# Nanobody mutations at the mug51 interface

The target is serine/threonine-protein kinase mug51 from *Schizosaccharomyces pombe*.

Target sequence: MPALLKINKKKNGQTKIDRLFSKRRKTSLAIEKNHSKASMCTGQSPLNIISYNVPPLIVLRNKTIRNSIEVLVEEMFRDIQMRQQTNVLVAQCPRMIVETQLIGLFQSNYTSVAEELEQSIRTGDIRRLYLNRSDKFCGESCLILRPEFDKLFTYYLCKFKDQEHIYTLIFKLHKLLIENPLPSYTSEELKFNWEERRLLISMGFLILAGTDSYGISLPNLGIFTHILRNSRNDLSNYLKKRPYREVIESSLYNRNVSVACKKKNEAFFGWKFRLCDAIGAGLVDSFMTTCGRAFRLTKKGLEMKF

Starting nanobody, numbered sequentially: EVQLVESGGGLVQPGGSLTLSCAASGFTFSYYMLAWYRQAPGKKRELVAGITYGGDTVYADSVKGRFTISRDNAKNSVYLQMNSLRAEDTAVYYCATDSGFSSSWYEGYFDYWGQGTLVTVSS

Modelled complex:
């Protein structure tokens, strides 16, 4: 039996019943149902060049979480570069993933991945970064590998090389984070005075998560969140206009997203990466049909303002 | 060469309105976040309003509800609509941008600044 058979739950929200017919497999946990319209796909699509850029899950399962993230980042940014060669956003974007992409990729298997991930954070191989802006991604976390993390600090050290007090502050922070990697820090563990911590918060390196709990961030996360926000808006707006707010995955691969967003030259990650994020953020449910995997906009996805 | 040129400053009575403009050149405008800062005599320069390349806005608490920042990517321009002006709004107003796609409004990230335009609010 299919191990990942998530029956789509229900239908046209409005109907008095939906009742109930052949659907049955639509319980509160499934929220799936007999969707003959979705199962009547042509099954044939143009050559799907983009599908070559998304690593299959089976390849990722044979790697440590650190190496899986490395492959995902490489493929995700290769895919966007192939489609957006002249787009400055790609060149300036920090090379990382949002944690919702891992949640959506591994789904029910995420619990064991999460345990390995936390261990890798404590070794310093992976760093969890938090978005702390008036951005709609407030509370989201991203994952960055140590080499890219160090590269970004080197950039800021170079940028402030002629401002000794700022340079020293950034240098001390980087050294501390490398020598004592923790998921979060108290003021005692950071060993900065209040004025220094306020400055690091204002510069975007620290986020105050509680009375004496600090998370780590970076000042240049804005472009990454911009790409992700546009991805979520585009998908939500597209699905709102579809029958039953559903779509077959293959139908998405040929869609031109730039027109729908009214933003020319905008960068978008490949559809499989976008769908992993949407699943992990709870914006869509996935389910299988006779024509392949399909997606339905959730209540959260319908109501989210991006 | 990156240039930012402010205009629209002047003398206005308390309660009046003024629109500041900043014309940008020498870069791909739509990829940059833009901000208005101001500096009153003897005071530190402070953020007034900012707008990201995605259109999200921030405002200083002292101007929230009175000032509106906007951008027109087709005209490579950013605007600050200032309503209900007060004497404490008197300052030189600066347009600034950051070439690094920062998600922080820390003044030190803004590499390019205009020359400033003076706004005086007095009766």
């Amino acid at each position: 039996m299919p191990a990942l058979l998530k029956i789509n739950k229900k239908k046209n929200g409005q109907t008095k019943i939906d009742r109930l017919f052949s659907k049955r497999r639509k319980t509160s946990l499934a929220i799936e149902k007999n969707h003959s319209k979705a199962s009547m796909c042509t099954g044939q699509s143009p050559l799907n060049i983009i599908s070559y850029n998304v690593p299959p899950l089976i390849v990722l399962r044979n790697k440590t979480i650190r190496n899986s993230i490395e492959v995902l980042v490489e493929e995700m940014f290769r895919d966007i570069q192939m489609r957006q060669q002249t787009n400055v956003l790609v060149a300036q974007c920090p090379r990382m993933i949002v944690e919702t992409q891992l949640i959506g990729l591994f789904q029910s298997n995420y619990t064991s991945v999460a345990e390995e991930l936390e261990q890798s954070i404590r070794t310093g191989d992976i760093r969890r970064l938090y978005l702390n802006r008036s951005d709609k991604f407030c509370g989201e976390s991203c994952l960055i590998l140590r080499p890219e993390f160090d590269k970004l600090f080197t950039y800021y050290l170079c940028k402030f090389k002629d401002q000794e007090h700022i340079y020293t502050l950034i240098f001390k922070l980087h050294k501390l984070l490398i020598e004592n990697p923790l998921p979060s820090y108290t003021s005692e563990e950071l060993k900065f005075n209040w004025e220094e911590r306020r400055l690091l918060i204002s510069m975007g390196f620290l986020i105050l998560a509680g009375t004496d709990s600090y998370g780590i961030s970076l000042p240049n996360l804005g472009i990454f969140t911009h790409i992700l926000r546009n991805s979520r808006n585009d998908l939500s707006n597209y699905l709102k206009k579809r029958p039953y707010r559903e779509v077959i995955e293959s139908s998405l691969y040929n869609r031109n997203v730039s027109v729908a967003c009214k933003k020319k030259n905008e960068a978008f990650f490949g559809w499989k990466f976008r769908l992993c994020d949407a699943i992990g953020a709870g914006l869509v449910d996935s389910f299988m049909t006779t024509c392949g995997r399909a997606f339905r906009l959730t209540k959260k996805g319908l109501e989210m303002k991006f | 060469e990156v240039q930012l040129v402010e205009s629209g400053g002047g003398l206005v009575q308390p309660g009046g309105s003024l629109t500041l403009s900043c014309a940008a050149s020498g870069f791909t405008f739509s990829y940059y976040m833009l901000a208005w800062y101001r500096q009153a005599p003897g005071k530190k320069r402070e953020l007034v309003a900012g707008i990201t390349y995605g259109g999200d806005t921030v405002y200083a608490d002292s101007v929230k509800g009175r000032f509106t920042i906007s951008r027109d990517n087709a005209k490579n321009s950013v605007y600050l609509q200032m309503n209900s002006l007060r004497a404490e709004d008197t300052a030189v107003y600066y347009c600034a941008t950051d070439s690094g796609f920062s998600s922080s409004w820390y003044e030190g990230y803004f590499d390019y600044w205009g020359q400033g335009t003076l706004v005086t609010v007095s009766s």

All structures and outcomes below are computational predictions, and none has been checked by experiment.

## 1. A60M and S104T

Together, A60M and S104T leave computed binding about level with the starting design, which remains the parent. In the binder's CDR3, Thr104 keeps serine's hydrogen bond to the target's Ser202 backbone and adds packing against Ser202 and Met203. Framework position 60 makes no lasting contact as either residue.

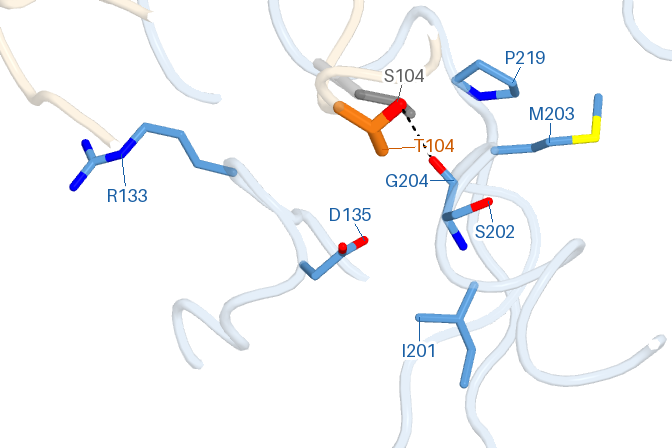
S104T near target Ser202 and Met203, with the old side chain gray, the new one orange and target residues blue. The close-ups each come from a single predicted structure, whose polar contacts are dashed; the text counts only contacts that most of the models share.

## 2. S30R, S104T and Y112L

Combining S30R, S104T and Y112L is expected to make little difference. Arg30 in CDR1 gains contact with target Lys264 and Asn265, but its positive charge near the lysine may cancel any benefit. Thr104 keeps the hydrogen bond, and binder position 112 stays out of the interface.

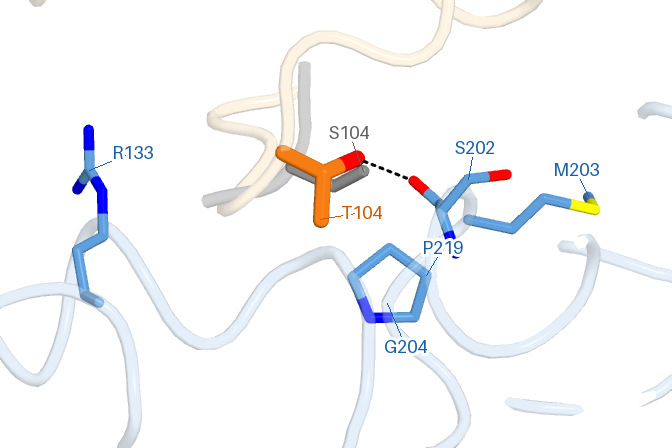
S104T beside target Ser202, Met203 and Gly204.

## 3. S104T

On its own, S104T leaves predicted binding essentially unchanged. Threonine again packs against target Ser202 and Met203 while the pose shifts, so one extra methyl group appears to offer little here.

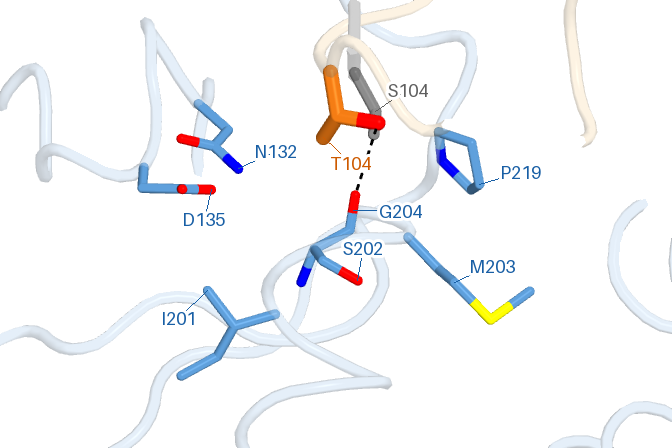
S104T with target Ser202, Met203 and Pro219.

## 4. S30R, S102T and S104T

The candidate carrying S30R, S102T and S104T roughly matches the parent in computed binding. In a shifted pose, Arg30 meets target Asn265 but lies near another positive residue, Lys263. Thr102 only grazes target Pro219, much as serine does, and Thr104 retains its bond to target Ser202.

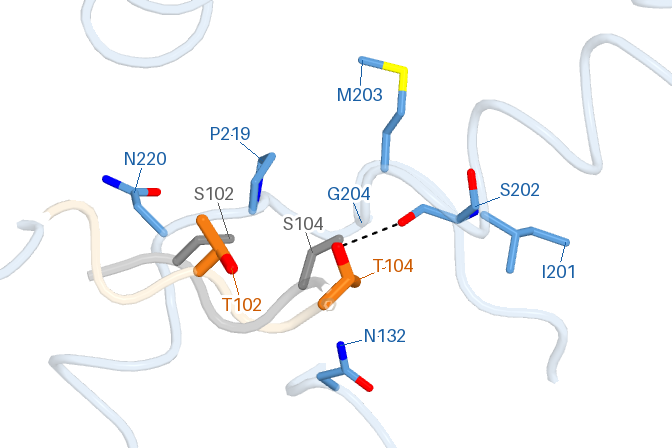
S104T and S102T near target Ser202, Pro219 and Asn220.

## 5. Y31S and S104F

With Y31S and S104F, computed binding goes up, and this candidate becomes the parent. Phe104 trades the hydrogen bond to target Ser202 for packing across Met203, Gly204 and Pro219. The pose shifts, and binder Tyr53 reaches target Leu89 as Ser31 largely releases it. An aromatic ring at 104 plausibly covers its mostly nonpolar patch better than serine or threonine, although neither mutation is isolated here.

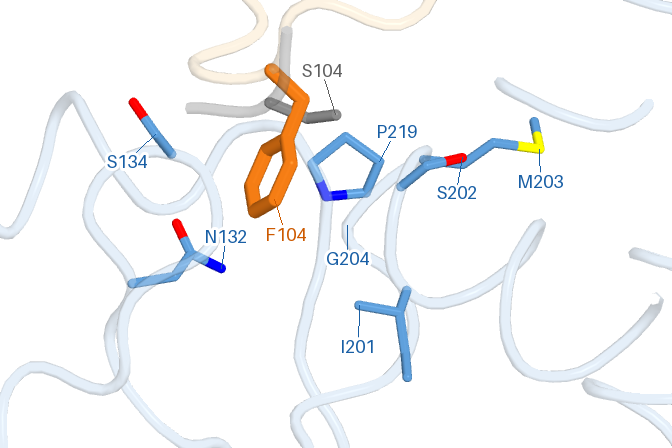
S104F beside target Met203, Gly204 and Pro219.

## 6. S31Y and S99L

Introducing S31Y and S99L is predicted to impair binding slightly, so the parent stays. Tyr31 rests against target Val88, Leu89 and Asn265, while binder Tyr53 loses its Leu89 contact. Position 99 has no persistent contact before or after. These exchanges do not clearly explain the small decline.

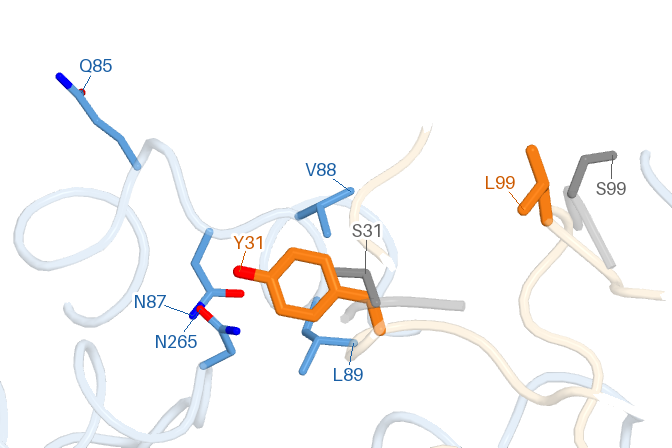
S31Y and S99L with target Val88, Leu89 and Asn265.

## 7. S31Y and F101Y

Pairing S31Y with F101Y is expected to hurt binding, and neither is kept. Tyr31 hydrogen-bonds to target Asn87 and the backbone of Asn265 and Glu266. Tyr101 leaves target Val88 and Gln92 for backbone bonds with Gly222 and Ile223, and binder Tyr53 loses its hold on Ile223. The added hydroxyl at 101 may push the binder into this different pose, but its effect cannot be separated from that of Tyr31.

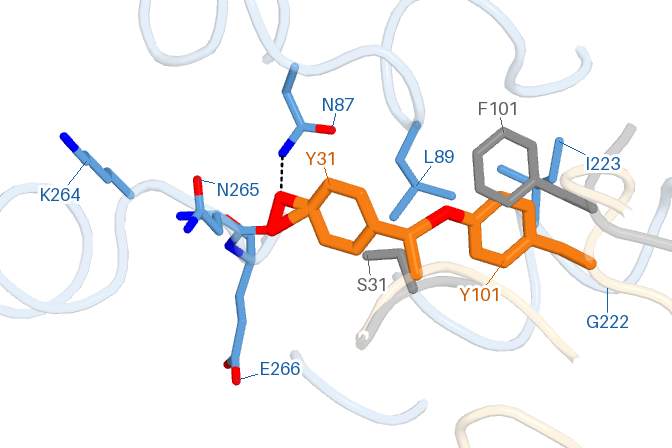
F101Y and S31Y near target Asn87, Gly222 and Ile223, with the old binder laid onto the new pose.

## 8. T28E, S99L, S103D and F104H

The set T28E, S99L, S103D and F104H is predicted to improve binding and is carried forward. Glu28 forms a salt bridge with target Lys264, whereas threonine only brushes Val88. Asp103 exchanges a backbone bond with target Pro219 for contact with Gly222, and Leu99 remains unengaged. His104 preserves phenylalanine's packing while adding hydrogen bonds to target Asn132 and the Pro219 backbone. Charge pairing and a polar ring are both plausible contributors, though their shares are unknown.

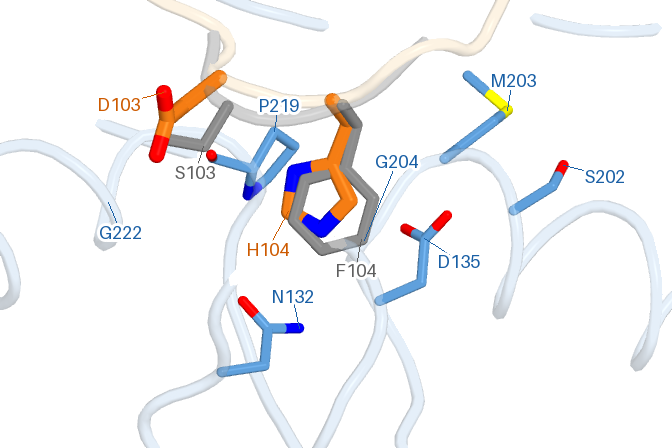
F104H and S103D among target Asn132, Met203, Pro219 and Gly222.

## 9. S31Y

Applied alone to the new parent, S31Y hardly moves computed binding. Unlike the small serine, tyrosine spans target Val88, Leu89, Lys264 and Asn265 and bonds to the Lys264 backbone. Losing the salt bridge between binder Asp56 and target Arg229 may offset these gains.

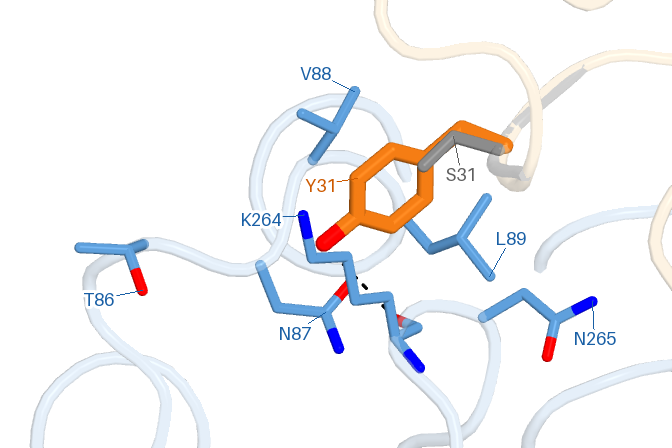
S31Y with target Val88, Leu89, Lys264 and Asn265.

## 10. S102Y

After S102Y, computed binding goes down sharply, and the parent is retained. Where serine makes only light contact, Tyr102 hydrogen-bonds to target Tyr155 and presses against Tyr156, Lys159 and Pro219. Elsewhere, binder Glu28 loses its salt bridge, and Tyr53 parts from target Leu89 and Asn265. The bulky ring may fit only at the expense of the other loops.

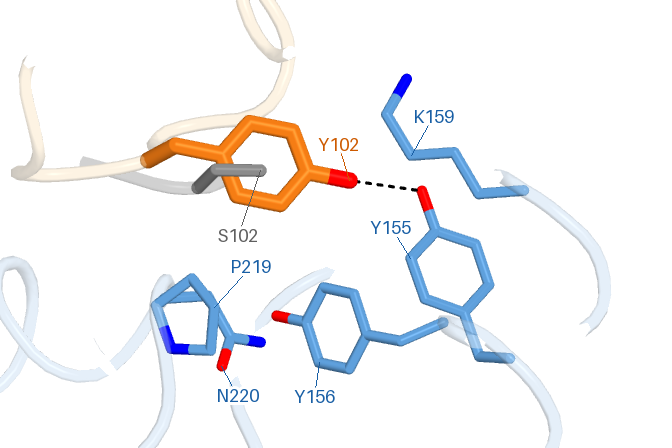
S102Y near target Tyr155, Tyr156, Lys159 and Pro219.

## 11. L34M

L34M is predicted to be about neutral and is not adopted. Neither side chain at this CDR1 position steadily touches the target. The salt bridge from Glu28 to target Lys264 disappears here too, suggesting that it is dispensable.

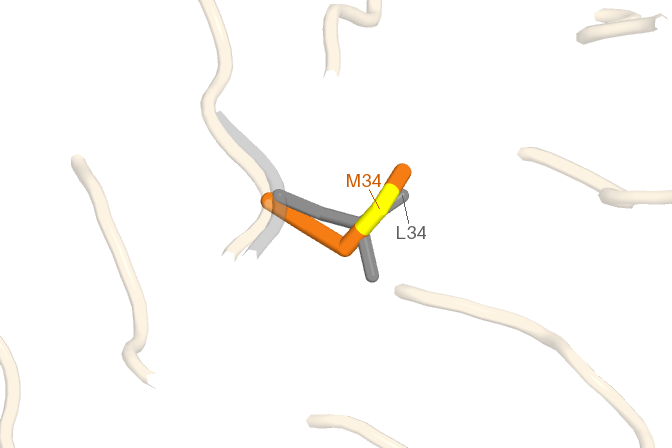
L34M, with no target residue close enough to draw.

## 12. S31Y and T52H

S31Y combined with T52H is expected to help binding, giving a new parent. Tyr31 links target Asn87, Val88 and Leu89 with Lys264 and Asn265, again bonding to the Lys264 backbone. In CDR2, His52 lightly touches target Arg133, where threonine has no stable contact, and this time binder Asp56 keeps its salt bridge. Because S31Y alone is neutral on the same parent, His52 appears to matter, alone or with Tyr31, though its faint contact does not explain how.

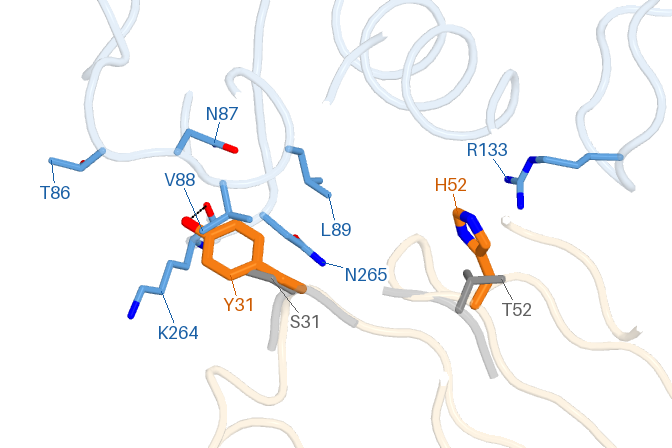
S31Y and T52H with target Val88, Leu89, Arg133 and Lys264.

## 13. F101R

With F101R, predicted binding holds about steady, and the parent keeps phenylalanine. Arginine gives up target Val88 but still lies against Leu89, Gln92 and Ile223, adding a hydrogen bond to Gln92. Its long aliphatic stem probably replaces much of the ring's packing.

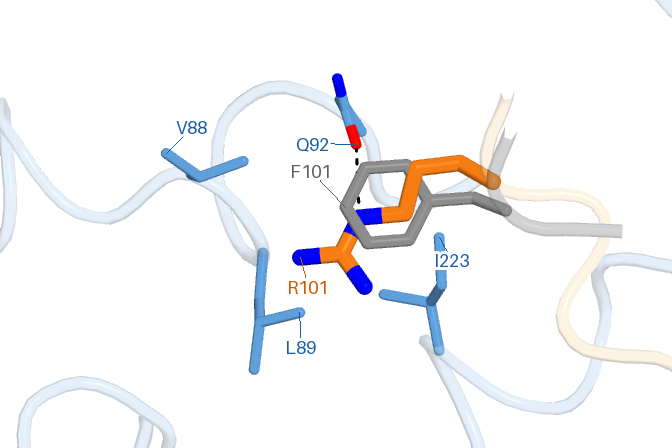
F101R among target Val88, Leu89, Gln92 and Ile223.

## 14. Y31V

Y31V is predicted to impair binding and is dropped. Valine keeps contact with target Val88, Lys264 and Asn265 but loses Asn87, Leu89 and the bond to the Lys264 backbone. Binder Ser30 also loses its backbone bond to target Asn265. The short, branched side chain seems unable to match tyrosine's reach in this parent.

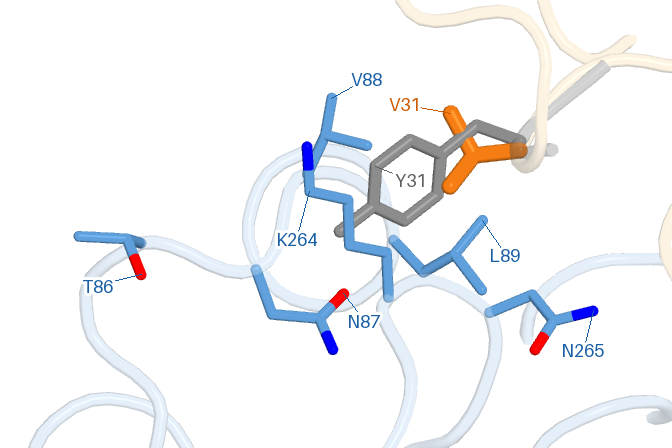
Y31V near target Asn87, Val88, Leu89, Lys264 and Asn265.

## Final design and interface preferences

The best design is candidate 12: EVQLVESGGGLVQPGGSLTLSCAASGFEFSYYMLAWYRQAPGKKRELVAGIHYGGDTVYADSVKGRFTISRDNAKNSVYLQMNSLRAEDTAVYYCATDLGFSDHWYEGYFDYWGQGTLVTVSS

It carries T28E, T52H, S99L, S103D and S104H relative to the start. Its computed binding is far better, and its interface is predicted with confidence.

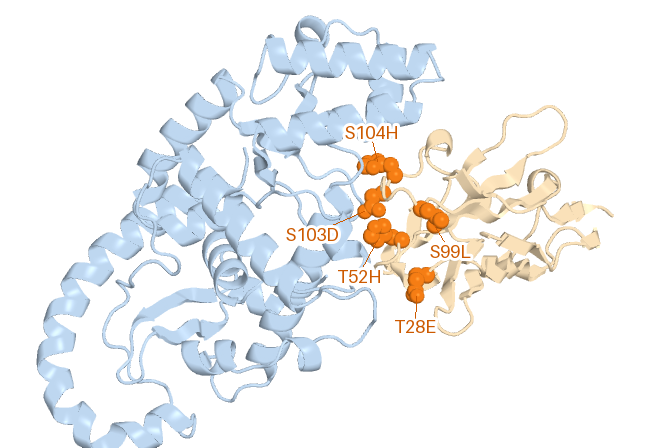
The final complex, with the target pale blue, the binder pale orange and side chains that differ from the start as orange spheres.

The predictions favor a largely aromatic binding surface. Binder Phe101 covers target Val88, Leu89, Gln92 and Ile223, although arginine is tolerated in its place. Tyr53 meets target Leu89 and His226, while Tyr106 and Tyr109 share the hydrophobic patch around target Phe160 and Met203. Binder Asp56 and Asp111 pair with target Arg229 and Lys159, respectively. These last five binder positions are never mutated, so their importance is inferred from contacts alone.

At position 104, the favored designs place a ring against target Met203, Gly204 and Pro219, with histidine also supplying a hydrogen bond. At 31, tyrosine is preferred to valine when His52 is present, but offers no clear advantage over serine without it. Position 102 appears best kept small, as in the final serine that bonds to target Tyr156.

The predictions argue most strongly against tyrosine at 102 and more tentatively against tyrosine at 101. They show no benefit from arginine at 30 beside the target's lysines. Added contacts are not enough by themselves, particularly when they displace interactions that other loops already make.